The target is GhoS, the endoribonuclease antitoxin of a type V toxin-antitoxin system from Pluralibacter.

Target sequence: MRHKHLGVFIITFAYPEALNEVHDKLTPLLLQYHFATVVADGHGVARPLPKDTWAIASFMSLSELTVFIKKIITIIPNFQPEIRVMTRDDYFSQAFSSQA

Starting nanobody, numbered sequentially along the chain: DVQLVESGGGLVQPGGSLRLSCAASGFTFSTYRMGWFRQAPGKEREFIGAISYNGDVTYYAVSEKGRFTISRDNSKNTLYLQMNSLRPEDTAVYYCAAASVRSTGFTSPSRYNYWGQGTLVTVSS

The predicted pose of the binder on its target:
């Protein structure tokens, strides 16, 4: 017996600053696929995400979601970003490891 | 404590090769983007290249493509820079740098959270 679990994931895109124009193409694409720029943290507080950081709720695994994202961004020519997909909990737990 | 320590610098003749290493400690190396920069006397720190946290993607400054290769070994917490066909203008202090998952650009020094102290490479007859 298998249970599908809805997860909340944070995705970061990193690419050379010289590709600023990519942001203008990436944003509407990700919005079309229901990625969001705001996410509730582990305490239910809405947190705006930084530039090129997105959230999505999905039943996909981390690896499935990564493959999906790689597919949809192929519409943007000559764009090969570093893509990092992580759980919401992992994303927010890293904030305290580099701060006082 | 976060620590990045470069090694492998030295004196080499033009046309020679060097392999630089950057040993990391004090953070989860496999979750950080790594970059190499260099700084010649009287110049700004110059981007050489970067490698994604898992090694899937590498980027190189246009001028360095084909001569330099960036790699990483996440099991050894080590970043590498293989430099071939070295020229006198490659003489500089070479720095490794680490950028957290929250940083999305990587060609400017301001995008990196942690820096090594540098290793001197001198290319001279």
């Amino acid at each position: 017996m298998r249970h599908k679990h809805l997860g909340v994931f944070i995705i970061t895109f990193a690419y050379p600053e010289a590709l600023n124009e990519v942001h203008d193409k990436l944003t509407p694409l990700l919005l079309q696929y229901h990625f969001a720029t705001v996410v509730a943290d582990g305490h239910g507080v809405a947190r705006p995400l930084p530039k090129d950081t997105w959230a999505i709720a999905s039943f996909m695994s981390l690896s499935e979601l990564t493959v999906f994202i790689k597919k949809i961004i192929t519409i943007i020519p000559n764009f090969q970003p570093e893509i990092r997909v992580m759980t919401r909990d992992d994303y927010f737990s890293q904030a305290f490891s580099s701060q006082a | 404590d976060v620590q990045l320590v470069e090694s492998g610098g030295g004196l080499v003749q033009p046309g020679g090769s060097l392999r630089l290493s950057c040993a990391a400690s004090g953070f989860t190396f496999s979750t950080y983007r790594m970059g190499w920069f260099r700084q010649a006397p009287g110049k700004e720190r110059e981007f050489i290249g970067a490698i994604s946290y898992n090694g899937d993607v590498t980027y190189y400054a246009v001028s360095e493509k084909g001569r330099f290769t960036i790699s990483r070994d996440n099991s050894k917490n080590t970043l590498y820079l293989q430099m071939n066909s070295l020229r006198p203008e490659d003489t500089a202090v070479y720095y490794c740098a680490a950028a957290s998952v929250r940083s999305t650009g990587f060609t400017s020094p301001s995008r990196y959270n942690y820096w090594g102290q540098g290793t001197l490479v001198t290319v001279s007859s």

All structures and binding effects here are model predictions, not experimental measurements.

## Mutant 1

Ser52Met + Ser103Tyr is inferior by the score to the starting nanobody, our first baseline. Binder Ser52, in CDR2, rests against target Glu82, while Ser103, in CDR3, grazes target Ala14. The mutant cannot be placed reliably, so crowding by the larger side chains is only a possible explanation.

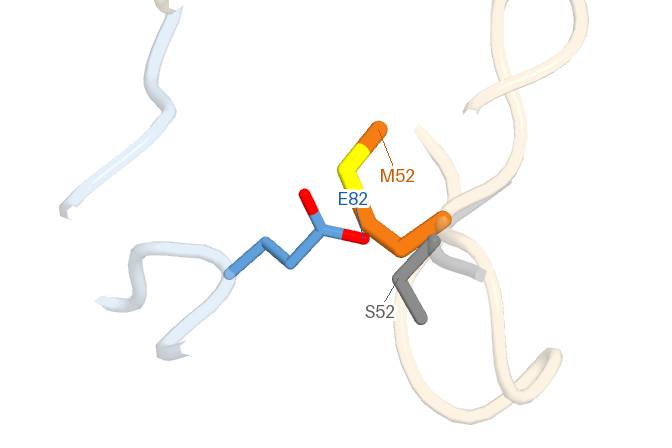
Ser52Met beside target Glu82, with the old side chain gray, the new one orange and the target blue. These views use one predicted model apiece and draw its polar contacts as dashes; the text goes by what most predictions agree on, which may be fewer bonds.

## Mutant 2

With Tyr53Glu + Thr104Phe, predicted binding is far weaker. Binder Tyr53 lies against target Glu82 and Arg84, and Thr104 fits against target Phe13 and Asp52. No dependable pose emerges. A carboxylate at 53 might repel Glu82, and a ring at 104 might not fit.

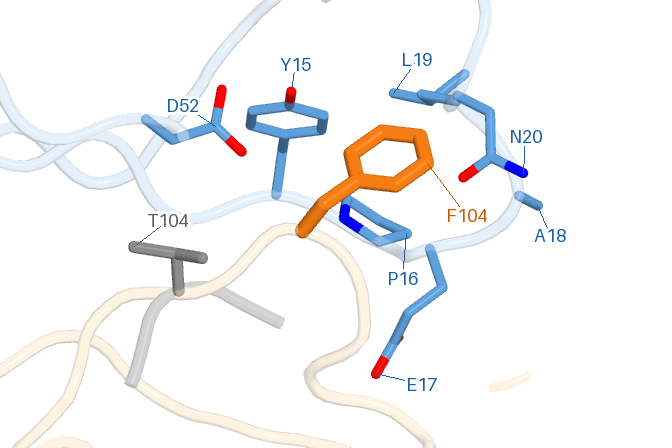
Thr104Phe laid onto the baseline pose, near target Tyr15, Glu17 and Asp52.

## Mutant 3

Thr31Ile + Tyr59Phe is superior by the score and becomes the baseline. Binder position 31, in CDR1, keeps its backbone hydrogen bond to target Arg84. Without its hydroxyl, the CDR2 ring at 59 loses a hydrogen bond to the target's Gln80 backbone but meets Pro81 as well as Pro16. Binder Thr107 also settles against target Glu17. Added nonpolar contact may help, though neither swap can be credited alone.

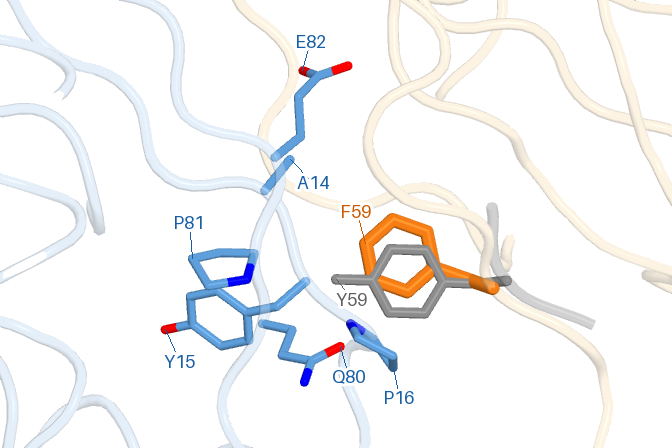
Tyr59Phe among target Pro16, Gln80 and Pro81.

## Mutant 4

Ile31Lys + Tyr53Trp makes predicted binding much weaker. Both original residues contact target Arg84, and the mutant has no trustworthy pose. Lysine may bring an unwelcome positive charge near that arginine, while tryptophan may be too broad for the tyrosine's place.

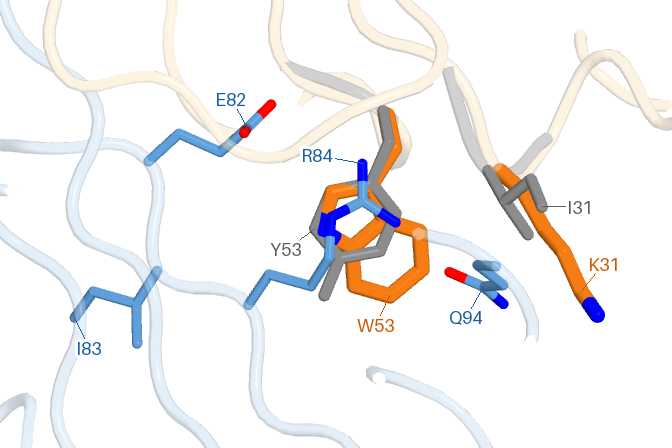
Ile31Lys + Tyr53Trp laid onto the baseline pose, near target Glu82 and Arg84.

## Mutant 5

Ile31Leu + Arg102Phe leaves predicted binding about the same, and the baseline stands. Leucine preserves the backbone hydrogen bond to target Arg84. In CDR3, Phe102 keeps the arginine's contacts with target Tyr91 and Ala95 and adds Gln94. This suggests that the charge at 102 is dispensable, and that an extra contact need not bring a gain.

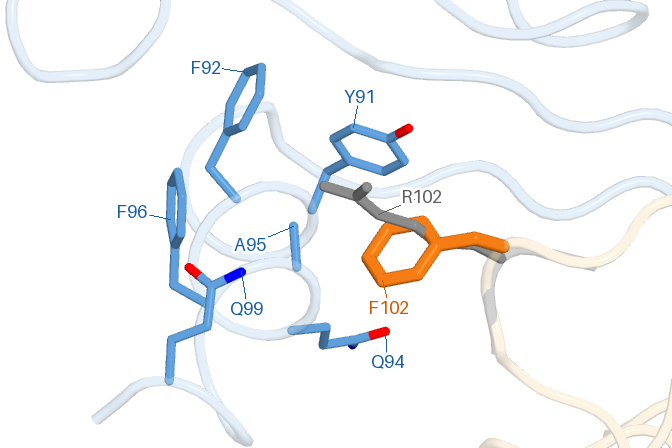
Arg102Phe beside target Tyr91, Gln94 and Ala95.

## Mutant 6

Arg33Trp + Ser52Lys is far inferior by the score. Binder Arg33, in CDR1, forms a salt bridge with target Glu82, which binder Ser52 also touches. Tryptophan cannot supply that charge pairing, and a lysine at 52 apparently does not compensate, although the mutant's placement is too uncertain to inspect.

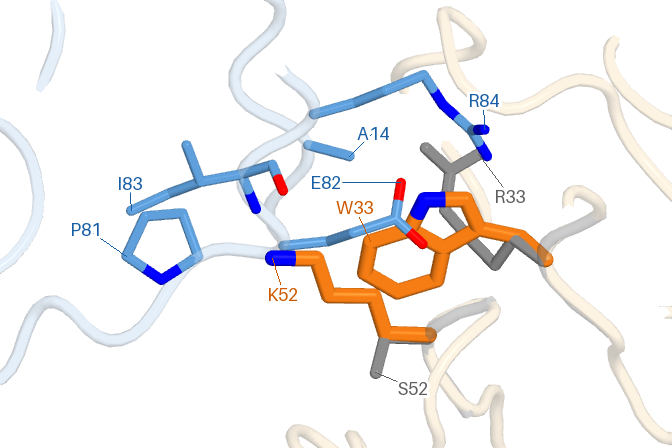
Arg33Trp + Ser52Lys laid onto the baseline pose, around target Glu82.

## Mutant 7

Predicted binding is weaker for Tyr32Leu + Arg102Pro. Binder Tyr32 only brushes target Arg84, and leucine finds no lasting partner. Pro102 trades target Tyr91 and Ala95 for Thr12, while binder Thr104 loses target Phe13. Proline restricts the backbone, so it may reshape CDR3.

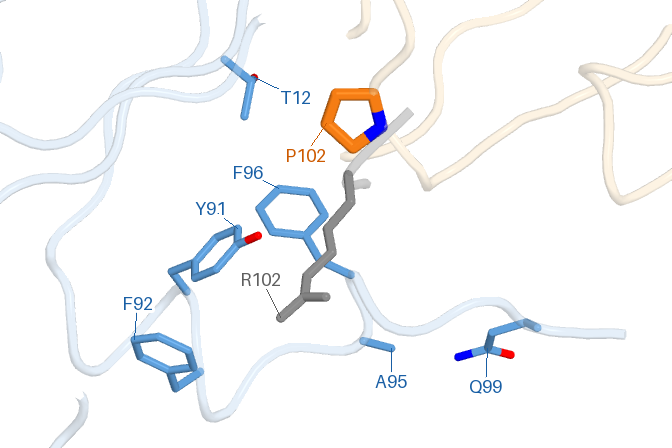
Arg102Pro with target Thr12, Tyr91 and Ala95.

## Mutant 8

Phe59Tyr + Phe106Met gives stronger predicted binding, and both swaps carry forward. The restored Tyr59 regains its hydrogen bond to the target's Gln80 backbone and gives up Pro81. In CDR3, Met106 covers target Ala14, Tyr15 and Pro16 as phenylalanine does, keeping the backbone hydrogen bond to Glu17. Binder Thr107 loses its close fit against that glutamate.

Flexible methionine may follow this surface more comfortably, but the contacts do not settle the cause. Since opposite swaps at 59 each appear in an improved pair, neither ring is shown to be preferable.

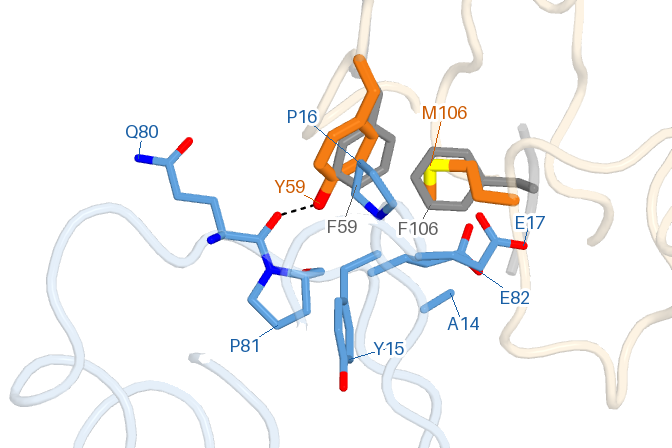
Phe59Tyr + Phe106Met near target Ala14, Tyr15, Pro16 and Gln80.

## Mutant 9

Val57Leu + Val101Gln is superior by the score and is the new baseline. Leu57, in CDR2, touches target Gln80 as valine does. In CDR3, Val101 leans on target Arg84 and Phe96, whereas Gln101 lies against Arg84 and Met86, hydrogen-bonds to Arg84 and makes a backbone hydrogen bond to target Thr12. Glutamine's reach and polar amide plausibly suit these strand residues, although Leu57 may contribute.

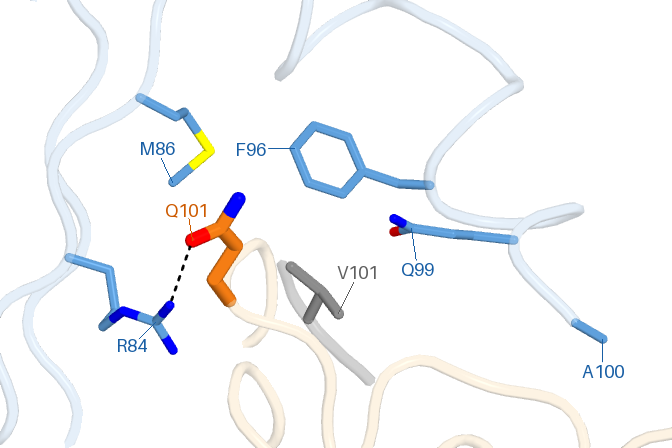
Val101Gln beside target Arg84, Met86 and Phe96.

## Mutant 10

For Tyr59Gly + Ser103Val, predicted binding is far weaker. Glycine removes the ring that covers target Pro16 and the hydroxyl that now bonds to the backbone of target Gln80 and Glu82. Valine adds branching where binder Ser103 skims target Thr12 and Ala14. Either could matter, and there is no reliable pose to consult.

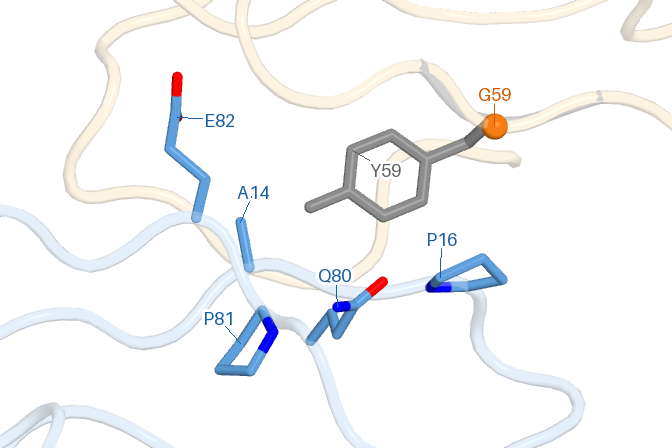
Tyr59Gly laid onto the baseline pose, near target Pro16, Gln80 and Glu82.

## Mutant 11

Gln101Val + Thr104Leu is inferior by the score. Valine still touches target Arg84 but loses Met86 and the hydrogen bonds to Thr12 and Arg84. Leu104 keeps target Thr12 and Asp52 while exchanging Phe13 for Ala14, and binder Arg33 fits less closely against target Glu82. The lost hydrogen bonds are a likely part of the cost.

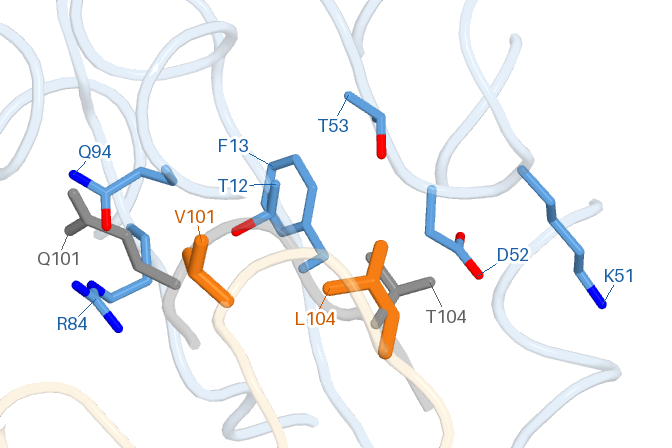
Gln101Val + Thr104Leu among target Thr12, Phe13, Asp52 and Arg84.

## Mutant 12

Tyr53Gly + Thr104Leu is far inferior by the score. The nanobody adopts another pose, in which Gly53 has no stable contact and Leu104 merely grazes target His34. Because Leu104 is compatible with the usual site in mutant 11, losing the tyrosine ring from target Glu82 and Arg84 is the likelier cause.

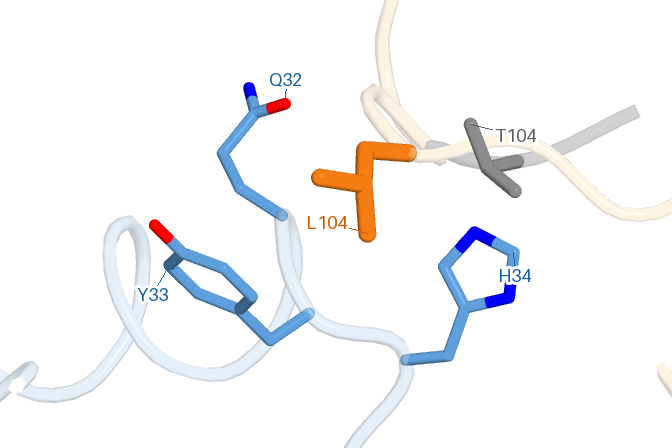
Thr104Leu near target Gln32, Tyr33 and His34, with the baseline laid onto the mutant's pose.

## Mutant 13

With Gln101Val + Arg102Phe, predicted binding is weaker. Val101 retains contact with target Arg84 and Met86 but lacks the glutamine's hydrogen bonds. Phe102 adds target Gln94 to Tyr91, and binder Thr104 gains a backbone-to-backbone hydrogen bond with target Tyr15, yet these do not compensate. Since Phe102 appears tolerated in mutant 5, the comparison points to the value of Gln101.

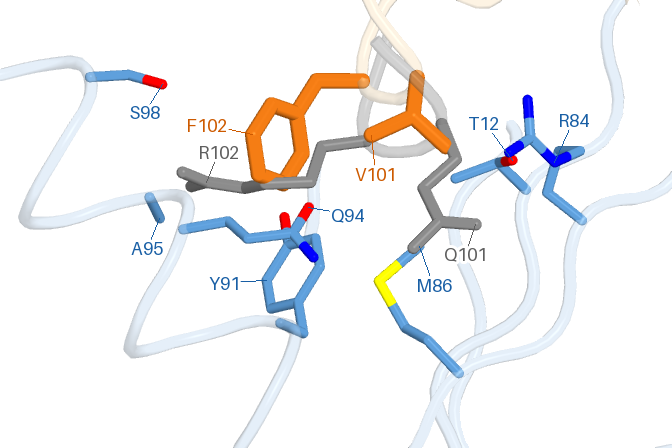
Gln101Val + Arg102Phe with target Thr12, Arg84, Met86 and Tyr91.

## Mutant 14

Arg33Thr + Arg102Lys yields much weaker predicted binding. The nanobody sits differently, with Thr33 lacking a consistent partner and Lys102 just reaching target His34, in place of the arginine's contact with Tyr91. Lysine conserves the charge at 102, so the lost salt bridge from binder Arg33 to target Glu82 is the main suspect, in keeping with mutant 6.

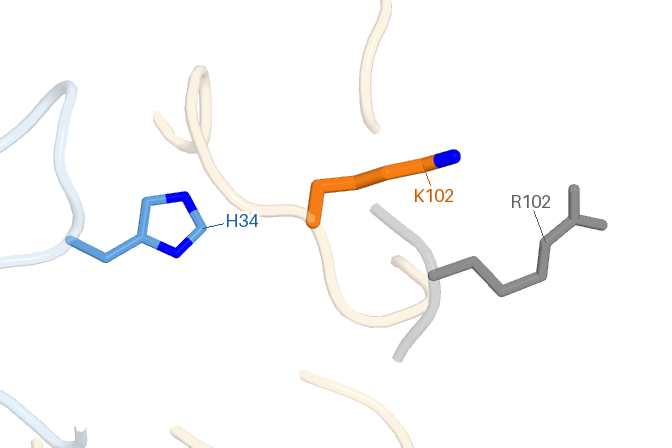
Arg102Lys near target His34, with the baseline laid onto the mutant's pose.

## Mutant 15

By the score, Ser52His + Gly105Leu is far inferior. Binder Ser52 abuts target Glu82, while Gly105, in CDR3, passes lightly over target Phe13, Ala14, Tyr15 and Glu17. No convincing pose is found. Both sites may be short of room, and glycine may permit a backbone shape that leucine resists.

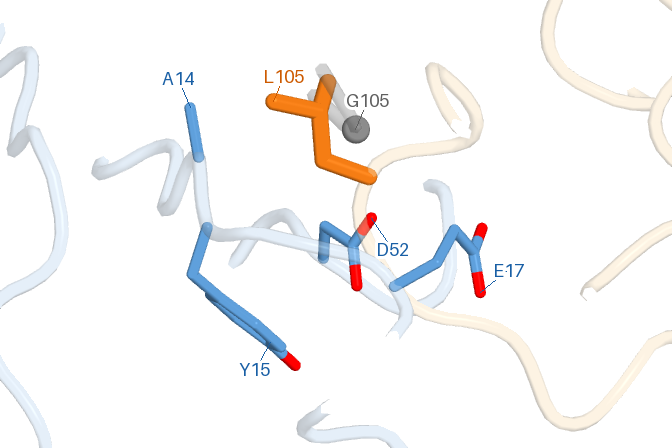
Gly105Leu beside target Ala14, Tyr15, Glu17 and Asp52.

## Mutant 16

Predicted binding is far weaker with Tyr53Asn + Arg102Phe. The pose shifts, and neither new residue holds a contact. Binder Ile31 and Gln101 also lose their hydrogen bonds to the target. Given the earlier tolerance of Phe102, the probable explanation is that asparagine cannot replace the ring spanning target Glu82 and Arg84.

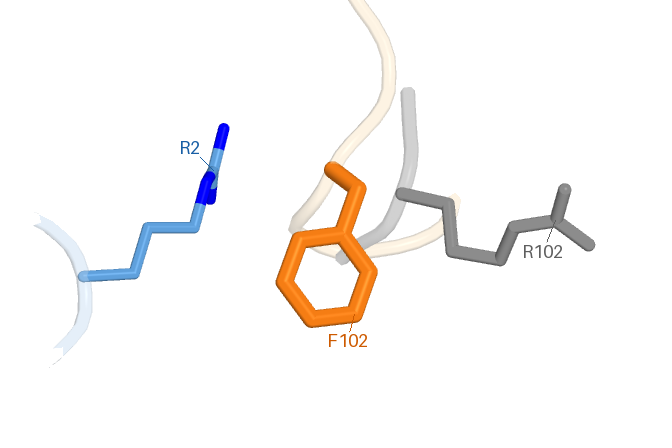
Arg102Phe near target Arg2, with the baseline laid onto the mutant's pose.

## The resulting design

The best design is mutant 9, which is far superior to the start by the score and has a confidently predicted interface. It carries Thr31Ile + Val57Leu + Val101Gln + Phe106Met.

Its sequence: DVQLVESGGGLVQPGGSLRLSCAASGFTFSIYRMGWFRQAPGKEREFIGAISYNGDLTYYAVSEKGRFTISRDNSKNTLYLQMNSLRPEDTAVYYCAAASQRSTGMTSPSRYNYWGQGTLVTVSS

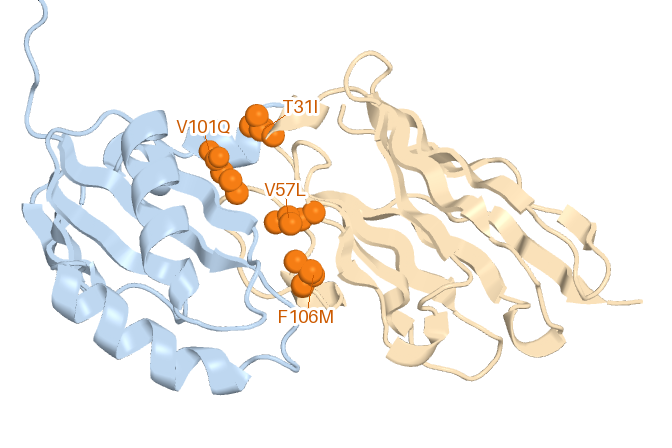
The whole complex, with the target pale blue, the binder pale orange and side chains that differ from the start as orange spheres.

The predictions favor a binder that holds the target's Glu82 and Arg84 with complementary side chains: a positive arginine at 33, a tyrosine ring at 53 and a hydrogen-bonding glutamine at 101. Along the target's loops, they favor an aromatic ring at 59 against Pro16 and a hydrophobic residue such as methionine at 106, with binder Thr107 and Arg111 offering a hydrogen bond and a salt bridge to target Glu17. Aliphatic residues serve at binder positions 31 and 57, and 102 appears to accept arginine or phenylalanine.

Because the swaps come in pairs, what to avoid at any one binder position is an inference. The predictions favor keeping 52, 103 and 105 small and retaining threonine at 104. They disfavor lysine at 31, proline at 102, losing the ring at 59 and, most consistently, replacing Arg33 or Tyr53.